Biochemist: A tryptophan sits on a helix of the target, UPF0102 protein MICA_514 from Micavibrio aeruginosavorus, among other aromatic and nonpolar side chains. We have a 77-residue minibinder for that site.

The target sequence is: MKKGEPDRYRRGMNAEFWAAVYLRVCGYRILERRCRTPVGEIDIVARRGKNLVFVEVKTRMDMVTALESISPTQRGRIVRAAQYYMARLRGEFDPRFDVIAIVPPFSLRHIRNAWDLSGAL

The starting binder is: MTKEEKLQIILDASKEALEDSAEAFGKFFDKAYRQIIKNAAIVIRAVFGDEAGKYLKKFEKVMDKFAKELIEKLKKQ

Folding the sequences together gives this model.
């Protein structure tokens, strides 16, 4: 039974769905959505060239608020999850941590390099 | 990637989302359609900047036709 996707018919309402569409239009290949690891979850894993991008999707009032909503603890969890994910990949990739903010009344902001492997902004 | 190819990606995703909604509901179709168009417009504005109005008009024309055809297909089945 597919209890993990109870609202298939509501896919078009989901911010992560449209963030993924945006990334695809920008030339990224979507590797994973809702990537779960033993140490944390990553909203979107995407790739463009040698860049391996771990994306957090937020619905917020503006770009500054979106960045502030991701605590140092949350950033650390995402970095650890990304490292777990990368350990299972073949090849060399440049990791990057991005935020996509969906800002009412329906603006989308893509914040590239929001933090690094240390978790620092 | 050309601007036409970028628009096609948004169109394809929007059509898929609308088909999903159509399979699941009756009286909520208009609401779902309008919300899907609204969400896709966010992506169009982010991607096309100053040209967003031009590409939004193209997008809406195709989606209006698709929605009508989808409704007709469902009536026959």
């Amino acid at each position: 039974m597919k209890k993990g996707e109870p609202d298939r018919y509501r896919r078009g309402m989901n911010a992560e769905f449209w963030a993924a569409v945006y990334l695809r239009v920008c030339g990224y290949r979507i590797l994973e959505r809702r990537c779960r690891t033993p140490v944390g979850e990553i909203d979107i894993v995407a790739r463009r060239g040698k860049n391996l991008v771990f994306v957090e999707v937020k619905t917020r009032m503006d770009m500054v608020t979106a960045l502030e909503s991701i605590s140092p603890t949350q950033r650390g969890r995402i970095v650890r999850a990304a490292q777990y994910y990368m350990a299972r990949l073949r090849g060399e990739f440049d990791p990057r941590f991005d935020v996509i903010a969906i800002v009412p009344p329906f603006s989308l902001r893509h914040i590239r390099n929001a933090w690094d492997l240390s978790g620092a902004l | 990637m050309t601007k036409e190819e970028k628009l096609q990606i948004i169109l394809d995703a929007s059509k898929e989302a609308l088909e999903d909604s159509a399979e699941a509901f009756g009286k909520f179709f208009d609401k779902a359609y309008r919300q899907i168009i609204k969400n896709a417009a966010i992506v169009i504005r982010a991607v096309f900047g100053d040209e967003a109005g031009k590409y939004l008009k193209k997008f809406e024309k195709v989606m209006d036709k698709f929605a009508k055809e989808l409704i007709e297909k469902l009536k026959k089945q």

How do the two meet?

Structural biologist: The binder's second helix covers that tryptophan, Trp18, and its neighbor Tyr22, and reaches the target's Phe106 to Leu108. Its first helix runs from the target's Val25 past Phe17 to Arg11 and Arg8. All structures and binding effects here come from computation, not from laboratory measurement.

Biochemist: Each trial mutates the baseline, meaning the best binder so far. What happens with glutamate 16 to lysine, in the first helix?

Structural biologist: It is predicted to be tolerated. Glu16 only grazes the target's Arg11, and lysine puts a like charge near that arginine. Repulsion might be expected, but a flexible side chain at the edge of the site can probably accommodate it. The baseline is unchanged.

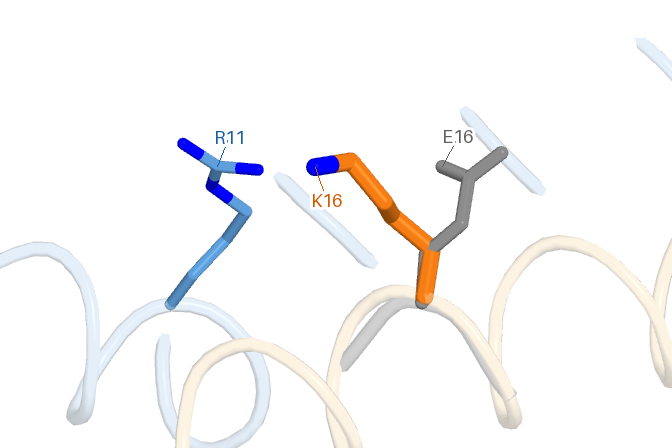
Glutamate 16 to lysine near the target's Arg11, with the old side chain in gray, the new one in orange and target residues in blue. Here and below, any dashes link polar atoms that lie close in one sampled model; the discussion ignores those that don't recur across predictions.

Biochemist: What about arginine 45 to leucine with alanine 46 to glycine, in the second helix?

Structural biologist: The predicted effect is neutral, and neither is kept. Leu45 packs against the target's Phe106, which arginine only brushed. Gly46 loses the alanine's packing on the target's Tyr22 and Leu108, and the binder's Ile42 leaves Ser107. A gain and a loss may cancel, but the pair doesn't separate them.

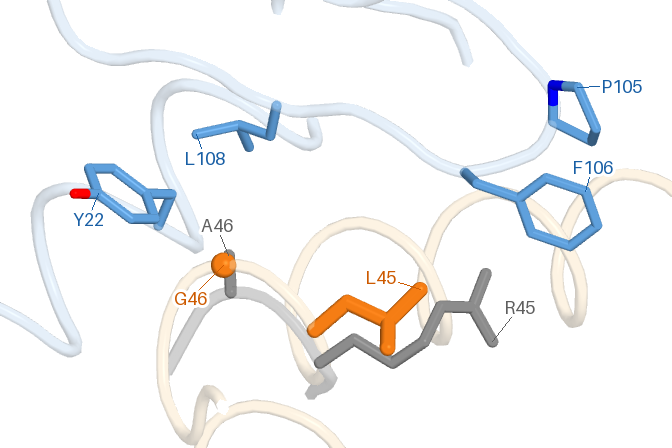
Arginine 45 to leucine and alanine 46 to glycine, with the target's Tyr22, Pro105, Phe106 and Leu108.

Biochemist: And alanine 32 to leucine with asparagine 39 to tyrosine, on the same helix?

Structural biologist: Together they are predicted to impair binding severely, and both are dropped. In the baseline, Ala32 lies just within reach of the target's Met13, while Asn39 rests on Trp18 and hydrogen-bonds to the backbone of Gly12. The variant has no reliable pose. A tyrosine ring could crowd the space the small amide fits, though either mutation could be responsible.

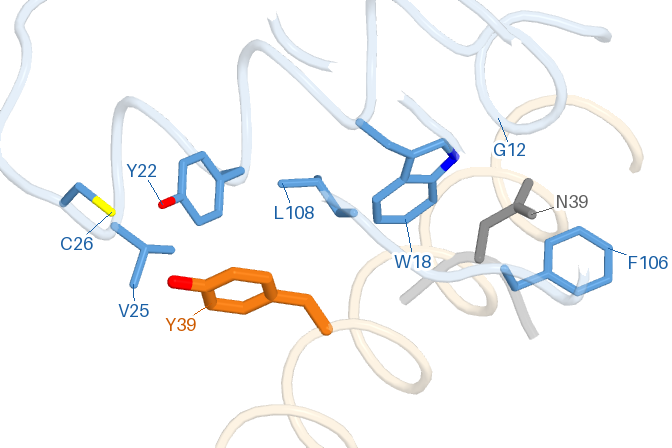
Asparagine 39 to tyrosine, overlaid on the earlier design's pose, with target residues including Gly12, Trp18 and Tyr22.

Biochemist: How does aspartate 20 to glutamate fare, in the first helix?

Structural biologist: This mutation is predicted to improve binding, and it enters the baseline. Asp20 forms a salt bridge with the target's Arg11. Glu20 keeps it, adds a hydrogen bond to that arginine's backbone, and lies against Arg8, Tyr9 and Arg11. The charge is the same, so the longer side chain may simply suit this spot better.

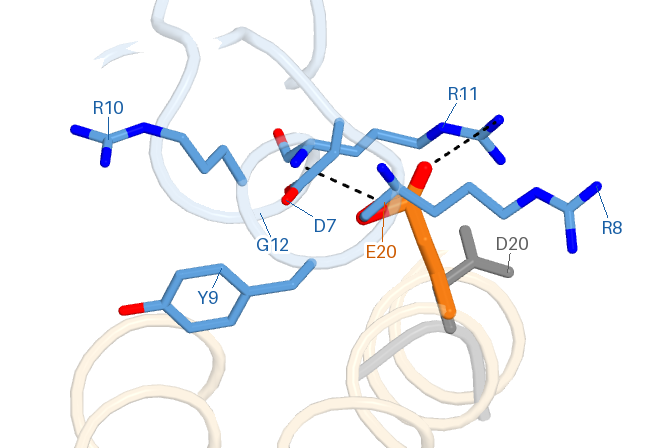
Aspartate 20 to glutamate, with target residues including Arg8, Tyr9 and Arg11.

Biochemist: What does alanine 40 to isoleucine do, in the second helix?

Structural biologist: It is predicted to be very damaging, so alanine stays. Both side chains touch the target's Trp18, but contacts shift elsewhere: the binder's Ile36 gains Gly12, while Ile9 loses Arg24 and Glu20 loses Arg8. I infer that only a small side chain fits over the tryptophan, and that extra bulk alters how the whole binder sits.

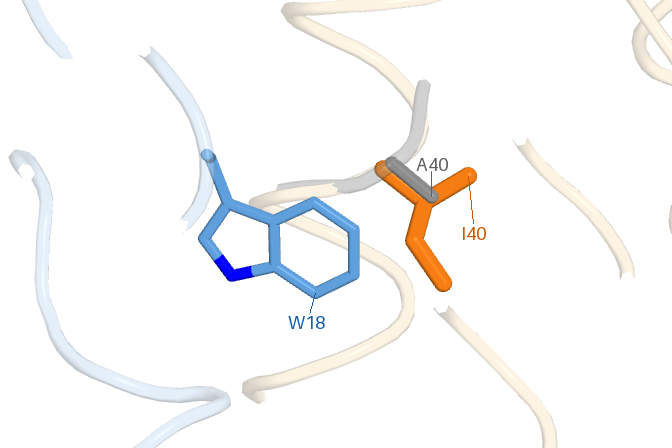
Alanine 40 to isoleucine beside the target's Trp18.

Biochemist: Take isoleucine 10 to threonine, in the first helix, with isoleucine 42 to glutamine, in the second.

Structural biologist: The predicted effect is strongly negative, and the baseline stands. Ile10 normally packs against the target's Val25, and Ile42 against Pro105, Ser107 and Leu108. With both replaced, the binder cannot be placed with confidence. Making two separate nonpolar contacts more polar at once may be too costly, but neither mutation can be blamed alone.

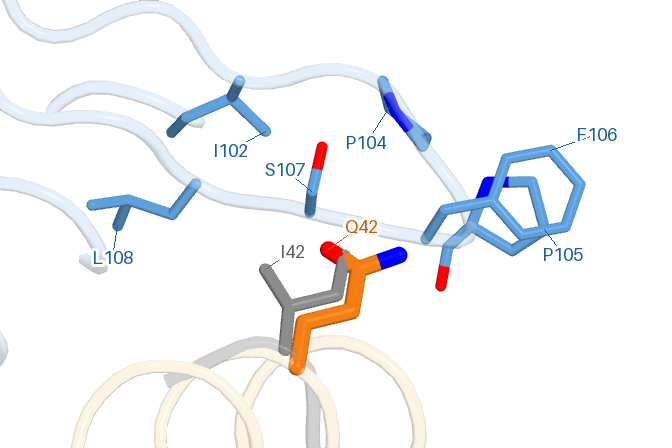
Isoleucine 42 to glutamine, overlaid on the earlier design's pose, with target residues including Pro105, Ser107 and Leu108.

Biochemist: And isoleucine 42 to arginine by itself?

Structural biologist: Predicted binding is essentially unchanged, so it isn't adopted. Arg42 gives up the target's Leu108 but lies along Ile102, Phe106 and Ser107, and hydrogen-bonds to the backbone of Pro105. The binder's Arg45 loses its own bond to that backbone and settles against Phe106, while Val43 loses Trp18. Arginine's long aliphatic stem can apparently stand in for isoleucine, so a polar tip is acceptable here.

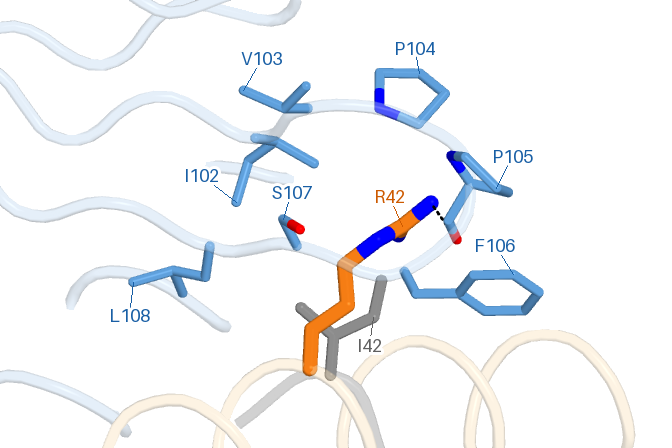
Isoleucine 42 to arginine, with target residues including Ile102, Pro105, Phe106 and Ser107.

Biochemist: What comes of lysine 31 to serine, in the second helix?

Structural biologist: The predicted effect is negligible, and lysine remains. Neither residue has a persistent contact with the target. Elsewhere, the binder's Ala13 gains Phe17, and Glu20 loses Arg8, Tyr9 and its hydrogen bond to the Arg11 backbone. Those extra Glu20 contacts therefore seem dispensable.

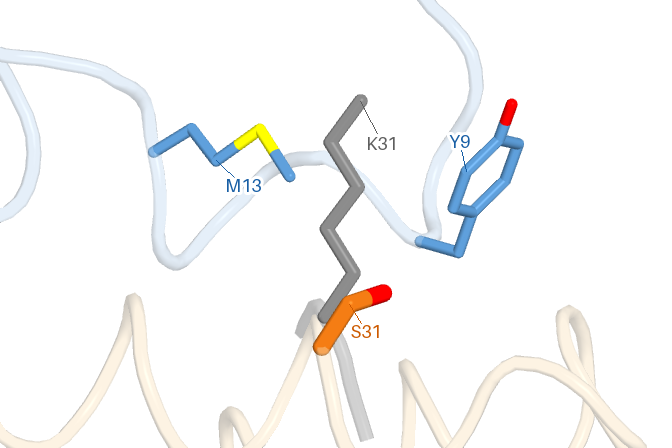
Lysine 31 to serine, with the target's Tyr9 and Met13.

Biochemist: Further along that helix, what about valine 43 to isoleucine?

Structural biologist: It is predicted to be tolerated, with no gain to carry forward. Both residues pack against the target's Trp18 and Tyr22, although the binder's Glu20 loses Arg8. There appears to be room for another carbon between these aromatic rings, but little reward for supplying it.

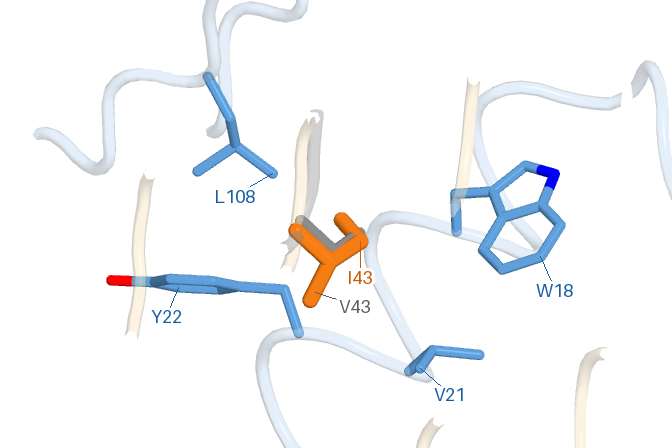
Valine 43 to isoleucine, with the target's Trp18, Val21, Tyr22 and Leu108.

Biochemist: And arginine 45 to aspartate?

Structural biologist: That is predicted to impair binding, so arginine is retained. In this baseline Arg45 hydrogen-bonds to the backbone of the target's Pro105, whereas Asp45 makes only glancing contact with Phe106. Leucine was tolerated here in a pair, so the bond is probably not essential. More likely, a short carboxylate suits this loop poorly, since it can neither donate a hydrogen bond nor offer much nonpolar surface.

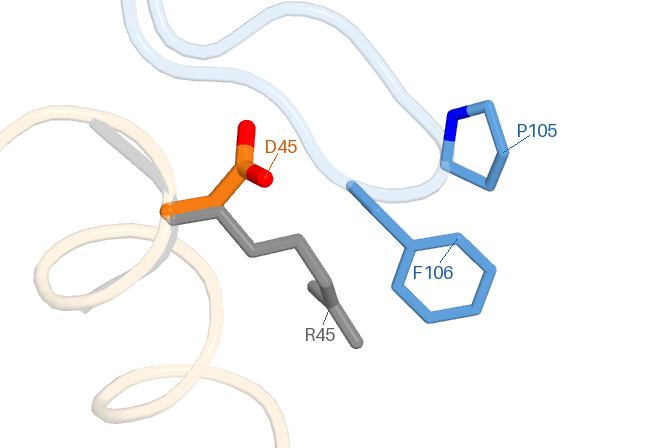
Arginine 45 to aspartate beside the target's Pro105 and Phe106.

Biochemist: What about glutamine 35 to lysine, in the second helix, with aspartate 64 to serine, in the third?

Structural biologist: The pair is predicted to be advantageous, and both join the baseline. Lys35 lies against the target's Met13, as glutamine did, and position 64 has no lasting target contact in either form. The binder's Glu20 actually loses Arg8, and Ala24 loses Tyr9. The contacts don't explain the gain, and neither mutation can take the credit alone.

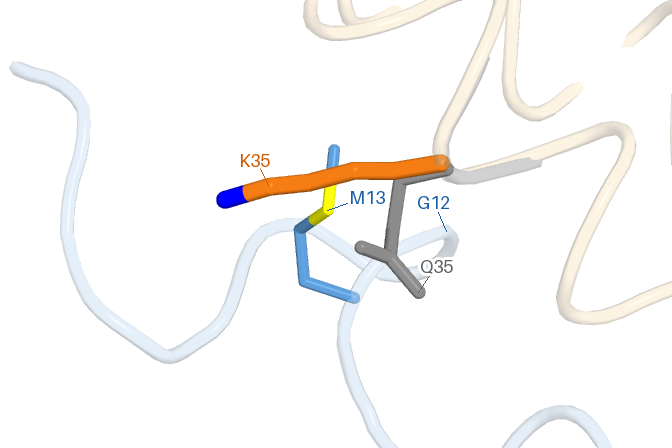
Glutamine 35 to lysine, with the target's Gly12 and Met13.

Biochemist: How about phenylalanine 28 to glycine, in the loop between the first two helices?

Structural biologist: The predicted effect is positive, and the mutation is carried forward. Neither residue stays in contact with the target, so the interface offers no direct explanation. Glycine can adopt backbone angles that other residues resist, and it might ease the turn between the helices, but that is conjecture.

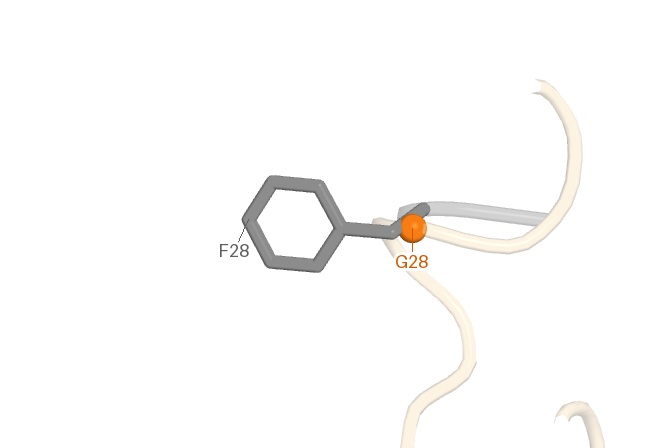
Phenylalanine 28 to glycine, with no target residue close enough to be drawn.

Biochemist: What happens with alanine 40 to phenylalanine?

Structural biologist: It is predicted to be damaging, and the baseline keeps alanine. The ring extends alanine's contact with the target's Trp18 to Phe17 and Val21, and the binder's Ile42 gains Trp18. However, Ala17 loses Phe17, Ile36 loses Trp18 and Ile42 loses Ser107. The ring seems to make its contacts by displacing its neighbors. As with isoleucine, this points to a tight space.

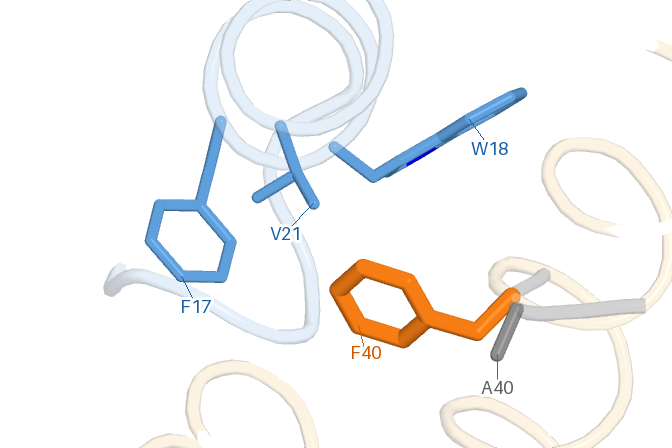
Alanine 40 to phenylalanine, with the target's Phe17, Trp18 and Val21.

Biochemist: And isoleucine 42 to leucine?

Structural biologist: Binding is predicted to stay about level, so isoleucine remains. Leu42 keeps the target's Pro105, Phe106 and Ser107 but no longer reaches Leu108. Taken with the arginine result, this suggests a patch that accepts several shapes with enough aliphatic surface.

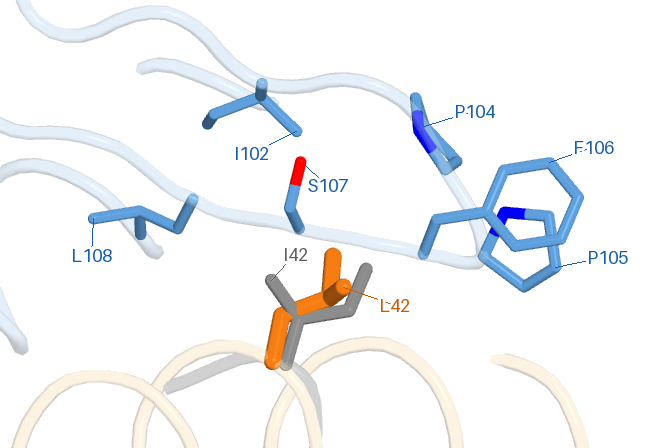
Isoleucine 42 to leucine, with target residues including Pro105, Phe106, Ser107 and Leu108.

Biochemist: What does glutamate 20 to arginine do?

Structural biologist: It is predicted to be tolerated, though it isn't kept. Glu20 packs against the target's Arg8 and Arg11 and forms a salt bridge with the latter. Arg20 holds no stable contact, and the binder's Asn39 also loses its hydrogen bond to Gly12. The contacts don't explain why this costs so little, but they do warn against crediting glutamate's earlier gain to the salt bridge.

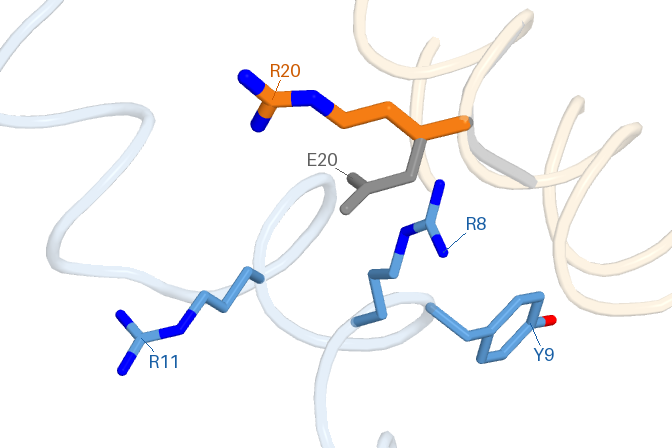
Glutamate 20 to arginine, with the target's Arg8, Tyr9 and Arg11.

Biochemist: And alanine 32 to tyrosine?

Structural biologist: The predicted effect is neutral, and the baseline holds. Alanine scarcely reaches the target's Met13, while tyrosine rests on both Met13 and Arg10. Bulk evidently fits here, which casts suspicion on Tyr39 in the earlier pair with Leu32, although that mutation is never tested alone.

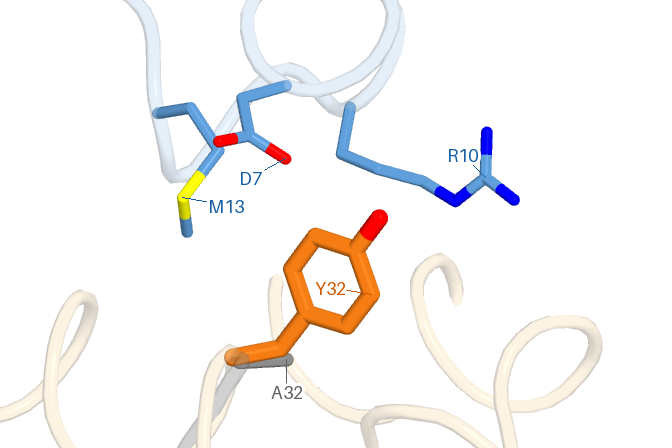
Alanine 32 to tyrosine, with the target's Asp7, Arg10 and Met13.

Biochemist: Which design comes out best overall?

Structural biologist: The one combining aspartate 20 to glutamate, phenylalanine 28 to glycine, glutamine 35 to lysine and aspartate 64 to serine. It is predicted to bind far better than the starting design, with a confidently modelled interface.

Its sequence is: MTKEEKLQIILDASKEALEESAEAFGKGFDKAYRKIIKNAAIVIRAVFGDEAGKYLKKFEKVMSKFAKELIEKLKKQ

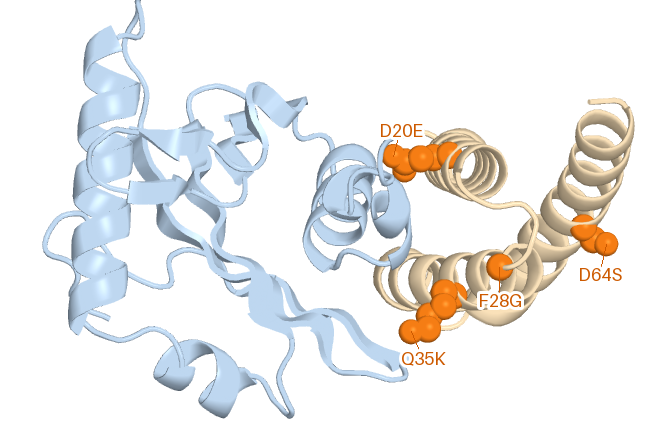
The final complex, with the target in pale blue, the binder in pale orange and the side chains that differ from the start as orange spheres.

Biochemist: So what does this target want from a binder?

Structural biologist: The predictions favor a close, largely nonpolar fit. The binder's Ile36, Asn39, Ala40 and Val43 surround the target's Trp18, with Asn39 also bonding to the Gly12 backbone. Val43, Ala46 and Val47 cover Tyr22. On the first helix, Ile9 and Ile10 meet Val25, and the small Ala13 and Ala17 lie against Phe17.

Position 40 favors alanine, position 43 accepts valine or isoleucine, and position 42 takes isoleucine, leucine or arginine against the stretch from Pro105 to Leu108. Glutamate is preferred to aspartate at position 20, although a negative charge there seems optional. Away from the core, the predictions favor glycine at 28 and the combination of Lys35 and Ser64.

They argue against bulk at position 40, aspartate at 45, Leu32 with Tyr39, and Thr10 with Gln42. An added contact is not enough to make a mutation favorable, especially if it disturbs the fit around the target's Trp18.